Scientist: The target is small ubiquitin-related modifier: MRSMTAEGGRNEEGVKTENNDHINLKVAGQDGSVVQFKIKRHTPLSKLMKAYCERQGLSMRQIRFRFDGQPINETDTPAQLEMEDEDTIDVFQQQTGGVY

The starting antibody Fv, numbered sequentially along each chain, is: VH: QVQLVQSGAEVKKPGASVKVSCKASGYTFTSHRMHWVRQAPGQGLEWMGRISPARGIAKYAPRLQDRVTMTRDTSTSTVYMELSSLRSEDTAVYYCARQEPGGGFDYWGQGTTVTVSS VL: DVVMTQSPLSLPVTLGQPASISCKSSQSLQYSGGGYLLHWFQQRPGQSPRRLIYKASNRASGVPDRFSGSGSGTDFTLKISRVEAEDVGVYYCMQSFQSPRTFGQGTRLEIK

Backbone model:
């Protein structure tokens, strides 16, 4: 069982992504859980999505990732989507129950 | 068609607050960030901050963060910018502008003139 | 903050002649191997700004093909191949690479 919150990930002296080419992103589940990832601004978000699934014990087919209400494409990068430090990616469960 | 329609002109005294609205239509309101940009008479453009309407999370320009608040109402597709402790140098036209991811500001409101005078 | 510097600040041009506006950033705006988060806006007298160019070189919808953008790294240029009367106004570059978003000072284009 793994912690769903990574509040200790904020580093006041070391989180200046503009200087170090990195950005901190939050991944929020429907249950209110938040997992924080540090990622380079030009790295495909598919790497973050895969890391999230591994950490949570989930399959990529079971969930969807959205930013500002839009699906995240596997080749999108934080820079392409103009993500800023501490932005949030939302996670949703795949549709179930009589759905096609 | 995307439209951003702002509230009308305001005249305020120093020390007061002003709240400007920007009503969006023609797209899914929560799918784009909304920015606020102001322009003092005869001057250039100054970015004030932005709000992500889906979660209601705002980020502000450091020079203004102590005085500016941005909010939204998803039921009316409206964003608001409130600037407090007004000074004469806050006299400006205030614009809302929609962010296209990677594409800057693709649509702008008509502007709201705020005049701060004694 | 990323400082954006435009030149010239005032640009008188004869109708039908080309115009060129420079924008320099205090740091690279590159988000990918060939992409830059630098945008150009036009503000006609008495109007709201409108987008002309995004990502340094992409013309926005409805913008005439006499407008073009180029540049890389920290140096960017907006060109108008043949200036028309309707092109009078102030032109701004803006970076969206990092917060806060910052604009150049503006270039006022006037007809001689």
């Amino acid at each position: 069982m793994r912690s769903m919150t990574a509040e200790g990930g904020r580093n006041e002296e070391g989180v200046k992504t503009e200087n170090n080419d990195h950005i901190n992103l939050k991944v929020a589940g429907q249950d209110g859980s938040v997992v924080q990832f540090k990622i380079k601004r030009h790295t495909p978000l598919s790497k973050l999505m895969k890391a999230y699934c591994e950490r949570q014990g989930l399959s990529m087919r079971q969930i969807r990732f959205r930013f500002d209400g839009q699906p995240i494409n596997e080749t999108d990068t934080p820079a392409q989507l103009e993500m800023e430090d501490e932005d949030t990616i939302d996670v949703f469960q795949q549709q179930t129950g009589g759905v096609y | 068609q995307v439209q951003l329609v702002q509230s009308g002109a305001e005249v305020k005294k120093p020390g007061a607050s002003v709240k400007v609205s920007c009503k969006a239509s023609g797209y899914t309101f929560t799918s784009h960030r909304m920015h606020w940009v102001r322009q003092a008479p005869g001057q250039g453009l100054e970015w004030m901050g932005r709000i992500s309407p889906a979660r209601g999370i705002a980020k502000y320009a450091p020079r203004l963060q102590d005085r500016v608040t941005m909010t939204r109402d998803t039921s009316t597709s409206t964003v608001y910018m409130e600037l407090s402790s007004l000074r004469s140098e806050d006299t400006a036209v205030y614009y809302c502008a929609r962010q296209e991811p990677g594409g800057g500001f693709d649509y702008w409101g008509q502007g709201t003139t705020v005049t701060v005078s004694s | 903050d990323v400082v954006m510097t435009q030149s010239p600040l005032s640009l008188p041009v004869t109708l039908g002649q080309p115009a060129s506006i420079s924008c320099k950033s205090s740091q690279s705006l590159q988000y990918s191997g060939g992409g830059y988060l630098l945008h150009w806006f036009q503000q006609r007298p008495g109007q709201s700004p409108r987008r002309l160019i995004y990502k340094a070189s992409n013309r926005a919808s409805g913008v005439p093909d006499r407008f073009s953008g180029s540049g890389s790294g920290t140096d960017f240029t907006l060109k108008i191949s043949r200036v028309e009367a309707e092109d009078v106004g102030v032109y701004y570059c803006m970076q969206s690479f990092q917060s806060p978003r910052t604009f150049g000072q503006g270039t006022r284009l006037e007809i001689k």

Colleague: All structures and outcomes here are computed predictions, not measurements.

Scientist: What happens with light Y31F and light Q98R? Tyr31 rests against target Ala79 and Gln80, while Gln98 grazes target Arg41.

Colleague: The pair is a predicted loss, and no reliable bound arrangement emerges. Removing a hydroxyl or placing positive charge near target Arg41 could be responsible, but the effects cannot be separated.

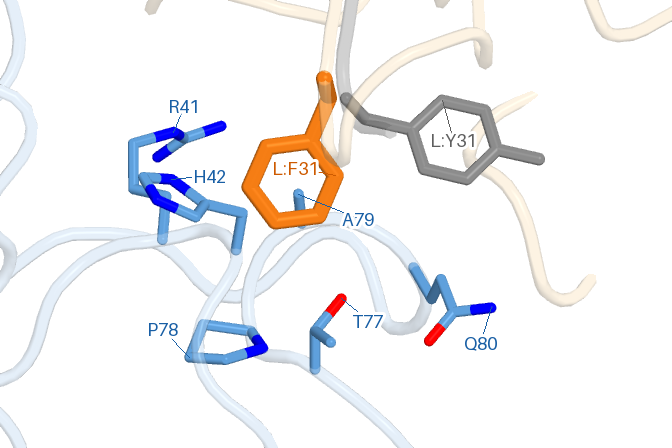
Light Y31F is overlaid on the parent pose near target Ala79 and Gln80, with the old side chain gray, the new one orange and target residues blue. Throughout, dashed lines are the polar contacts of just the one model drawn; the text counts only contacts that most of the models share.

Scientist: How about heavy R33Y with heavy R55W? Arg33 lies against target Phe67, forms salt bridges with Asp68 and Asp87, and hydrogen-bonds to the Glu82 backbone. Heavy Arg55 touches target Thr88 and pairs with Asp90.

Colleague: This variant is expected to be a much weaker binder. Its placement is uncertain, though giving up two positive charges against an acidic surface is a plausible cost.

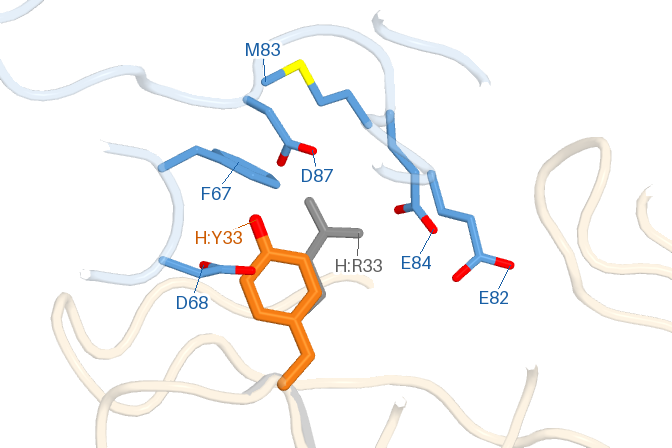
Heavy R33Y is overlaid on the parent pose near target Phe67, Asp68 and Asp87.

Scientist: And heavy R55K with light Y31N, changing the partners of target Asp90 and of target Ala79 and Gln80, respectively?

Colleague: That comes out far behind in the prediction, without a dependable pose. Lysine keeps the charge with different geometry, and asparagine gives up the aromatic ring; either might matter.

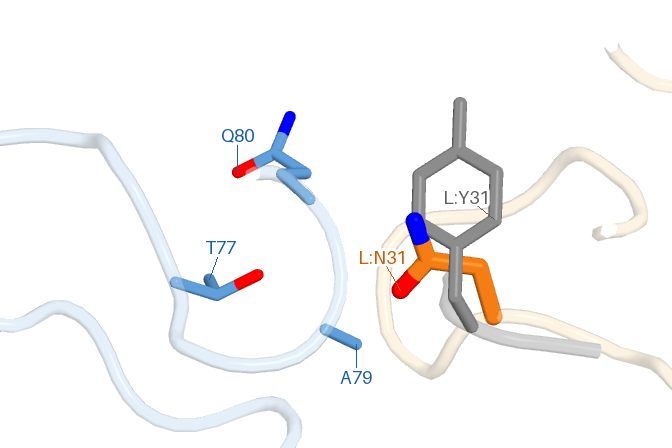
Light Y31N is overlaid on the parent pose beside target Ala79 and Gln80.

Scientist: Light Ser96 hydrogen-bonds to target Glu82, and light Arg101 forms a salt bridge with target Glu84. What do S96G and R101Y do together?

Colleague: They are predicted to weaken binding. The new contacts are unclear, but both mutations remove a group suited to holding a carboxylate, which may explain the loss.

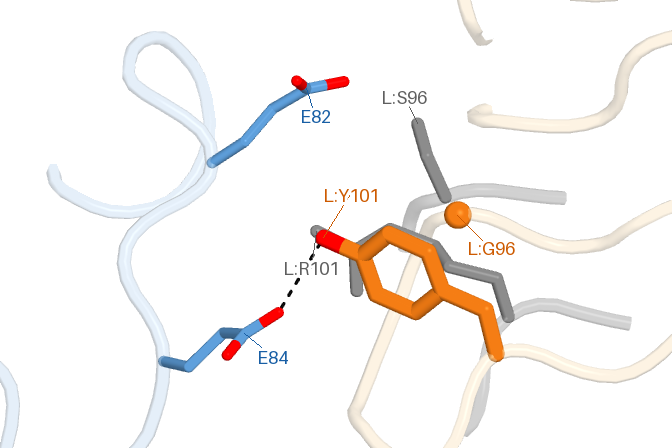
Light R101Y and S96G are shown with target Glu82 and Glu84.

Scientist: Suppose heavy R33Y comes with light S96E, replacing the arginine at target Asp68 and Asp87 and the serine at target Glu82?

Colleague: The calculation strongly disfavors it and gives no trustworthy pose. It removes a positive charge and adds a negative one among target acids, so electrostatic mismatch seems likely.

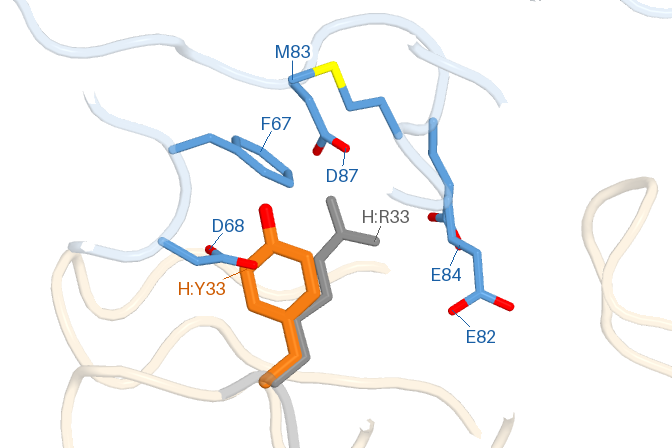
Heavy R33Y is superimposed on the parent pose near target Asp68, Glu82 and Asp87.

Scientist: What about heavy R55S and light Q98H? The arginine pairs with target Asp90, and the glutamine only brushes target Arg41.

Colleague: The prediction is about level, so the parent sequence stays. Heavy Ser55 has no lasting contact, but light His98 hydrogen-bonds to target Asn20. Heavy CDR3 gains contacts with target Gln80 and Leu81, while light Leu37 leaves target Glu82. The additions may offset the missing salt bridge.

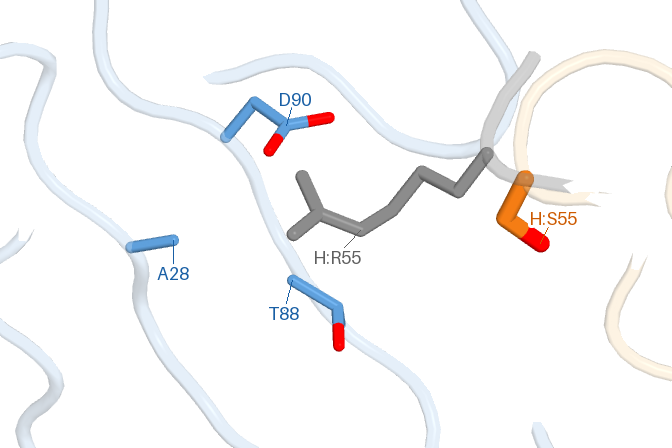
Heavy R55S is shown with target Ala28, Thr88 and Asp90.

Scientist: And heavy R55K, again at target Asp90, with light F97E? Phe97 hydrogen-bonds through its backbone to target Arg41.

Colleague: Predicted binding is essentially unchanged, and neither mutation is kept. Heavy Lys55 retains the salt bridge. Light Glu97 keeps the backbone bond, pairs with target Arg41 and hydrogen-bonds to His42. The cost of stripping water from glutamate may cancel those additions.

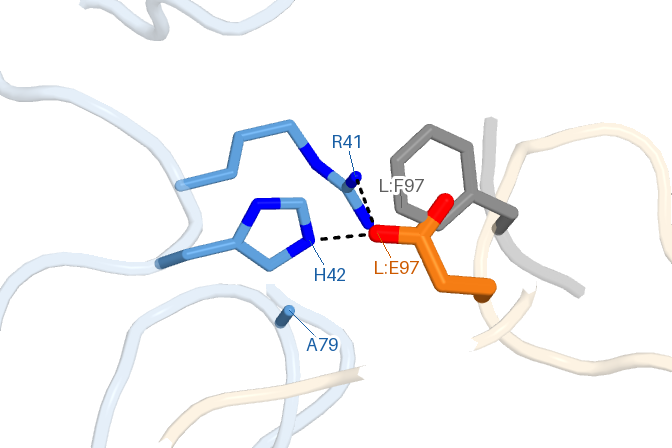
Light F97E is shown with target Arg41, His42 and Ala79.

Scientist: What if heavy R55K accompanies heavy S52T instead? Ser52 just reaches target Asp68.

Colleague: A large predicted loss follows, with no settled pose. Threonine's extra methyl might crowd the site. Heavy Lys55 is tolerated alongside light Glu97, but that does not isolate S52T as the cause here.

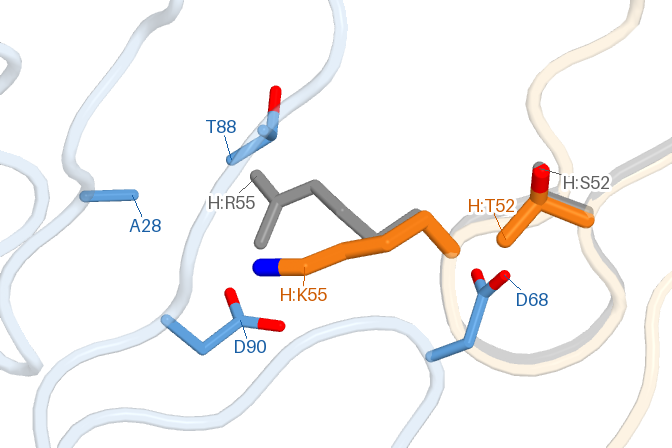
Heavy R55K and S52T are overlaid on the parent pose near target Asp68, Thr88 and Asp90.

Scientist: How do heavy S31D and heavy P101I fare? Ser31 sits against target Gln70, and Pro101 skims target Gln80 and Glu82.

Colleague: They come out far ahead in the prediction, and this becomes the parent sequence. Heavy Asp31 still touches target Gln70, while heavy Ile101 nestles against Leu81 in a target helix. Light Ser99 gains a hydrogen bond to target Glu84, although heavy Arg33 and Lys59 lose their salt bridges to target Asp87. Better hydrophobic packing is a reasonable explanation, but neither mutation can be credited alone.

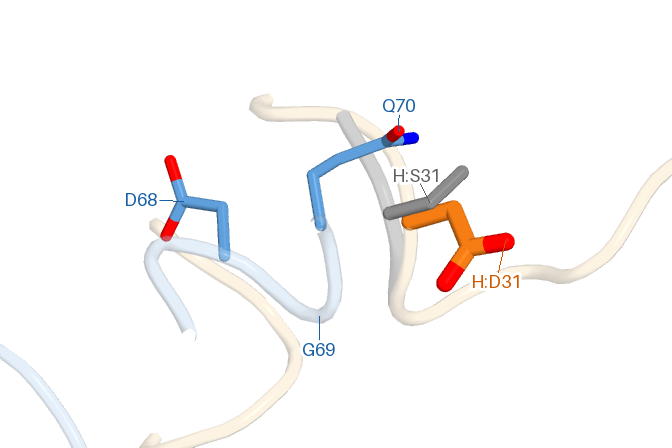
Heavy S31D is shown with target Asp68, Gly69 and Gln70.

Scientist: On that parent, what does light S96G do alone, at the serine bonded to target Glu82?

Colleague: It is disfavored by the calculation. Glycine hardly reaches that glutamate, and a new salt bridge from heavy Lys59 to target Glu84 does not compensate. The serine hydroxyl appears useful, and it stays.

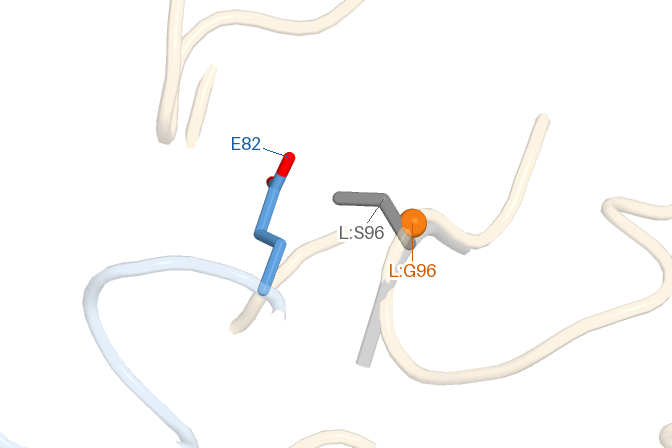
Light S96G is shown beside target Glu82.

Scientist: What about heavy A54R and heavy K59N? Ala54 has no stable contact, while Lys59 leans on target Glu84 and hydrogen-bonds to the Asp85 backbone.

Colleague: The variant is expected to be a stronger binder, and both mutations join the parent sequence. Heavy Arg54 forms a salt bridge with target Asp90, and heavy Asn59 preserves the lysine's contacts. Nearby, heavy Ile57 now meets target Glu86, while heavy Ser52 loses a hydrogen bond to target Asp68. The added charge pair may help, though its share is unresolved.

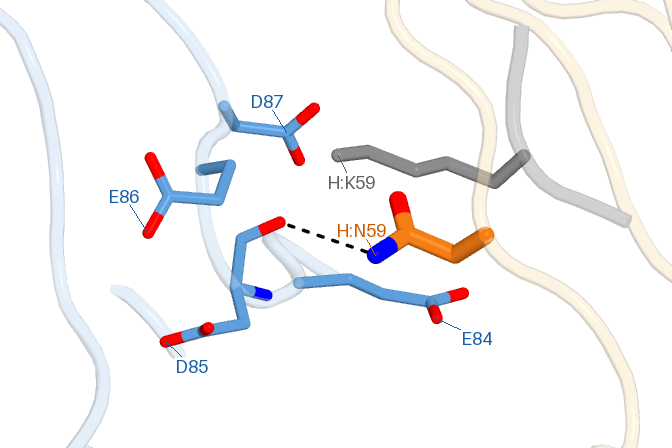
Heavy K59N is shown with target Glu84, Asp85, Glu86 and Asp87.

Scientist: Light Leu37 lies against target Glu82. What does L37Q do?

Colleague: It is predicted to weaken binding sharply. Glutamine still touches target Glu82 and adds a hydrogen bond to the Ala79 backbone, while light Ser99 loses its packing against target Glu84. These contacts do not explain so large a drop; burying a polar amide may be costly.

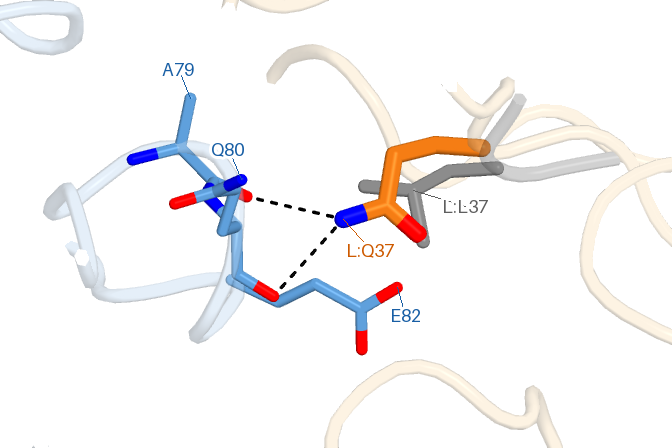
Light L37Q is shown with target Ala79, Gln80 and Glu82.

Scientist: And heavy R55Y alone? Arg55 still touches target Thr88 and pairs with Asp90.

Colleague: That is a predicted gain, and it enters the parent sequence. Tyrosine lies across the target's strand residues Ala28, Thr88 and Asp90, and hydrogen-bonds to Asp90. With heavy Arg54 already supplying a salt bridge, broader packing may be worth more than a second charge.

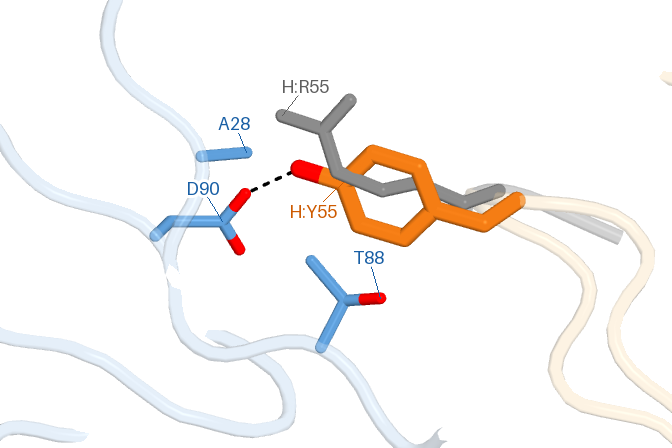
Heavy R55Y is shown with target Ala28, Thr88 and Asp90.

Scientist: What follows from heavy E100N with light S96K? Glu100 grazes target Glu82, which Ser96 both presses against and hydrogen-bonds to.

Colleague: The pair falls far behind in the prediction. Light Lys96 forms a salt bridge with target Glu82, and heavy Asn100 has no persistent contact. Meanwhile, heavy Tyr55 loses target Ala28, heavy Ile101 loses target Asp68, and light Ser99 loses its hydrogen bond to target Glu84. The longer lysine may disturb the fit, or E100N may reshape its loop.

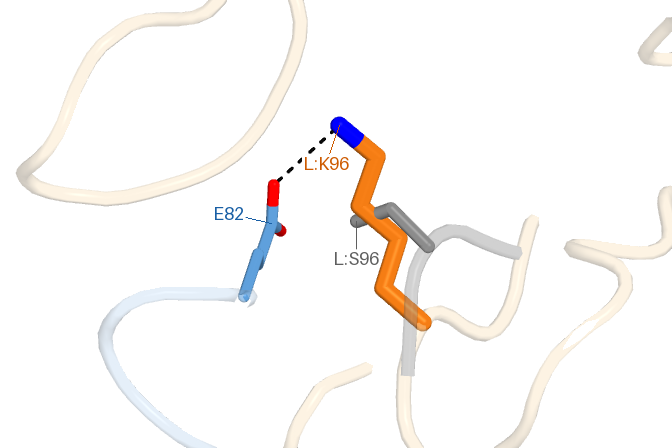
Light S96K is shown beside target Glu82.

Scientist: How about heavy I57K and light Q27H? Ile57 rests on target Glu86, and Gln27 makes no consistent contact.

Colleague: The calculation finds little difference, so the parent sequence stands. Heavy Lys57 touches target Glu86 without forming a salt bridge, and light His27 remains unengaged. An opposite charge nearby apparently need not help.

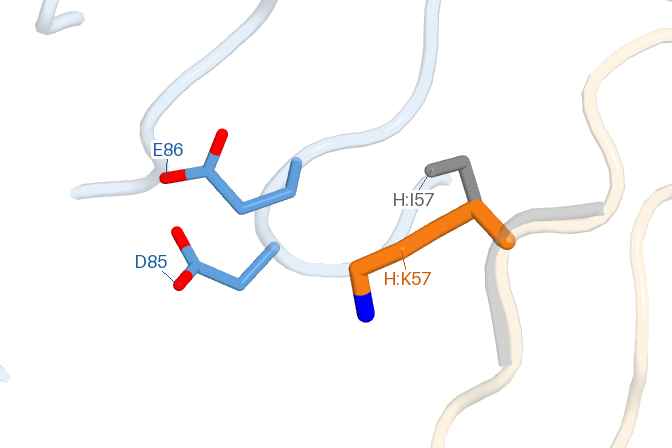
Heavy I57K is shown with target Asp85 and Glu86.

Scientist: Which sequence ranks highest overall?

Colleague: The one carrying heavy S31D, A54R, R55Y, K59N and P101I, which has a confidently modelled interface and is expected to bind much more strongly than the start: VH: QVQLVQSGAEVKKPGASVKVSCKASGYTFTDHRMHWVRQAPGQGLEWMGRISPRYGIANYAPRLQDRVTMTRDTSTSTVYMELSSLRSEDTAVYYCARQEIGGGFDYWGQGTTVTVSS VL: DVVMTQSPLSLPVTLGQPASISCKSSQSLQYSGGGYLLHWFQQRPGQSPRRLIYKASNRASGVPDRFSGSGSGTDFTLKISRVEAEDVGVYYCMQSFQSPRTFGQGTRLEIK

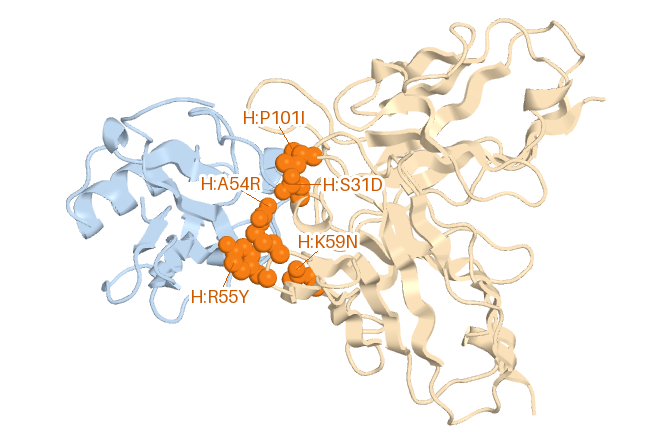
The final complex shows the target in pale blue and the binder in pale orange, with side chains that differ from the start as orange spheres.

Scientist: So what does this target want from a binder?

Colleague: The predictions favor well-placed arginines against its acids: heavy Arg33 at target Asp68, heavy Arg50 at target Glu84 and Asp87, heavy Arg54 at target Asp90, and light Arg101 at target Glu84. Around target Glu82, they favor neutral hydrogen-bond donors, namely light Ser96, heavy Gln99 and the heavy Gly102 backbone, with nonpolar light Leu37 alongside. The favored packing comes from heavy Ile101 at target Leu81, light Tyr31 at target Gln80, and heavy Tyr55 across the target strands.

They disfavor glycine at light 96 and glutamine at light 37. On the less certain evidence of paired mutations, they also discourage tyrosine in place of heavy Arg33 or light Arg101, replacing light Tyr31, threonine at heavy 52, and either charge at light 96.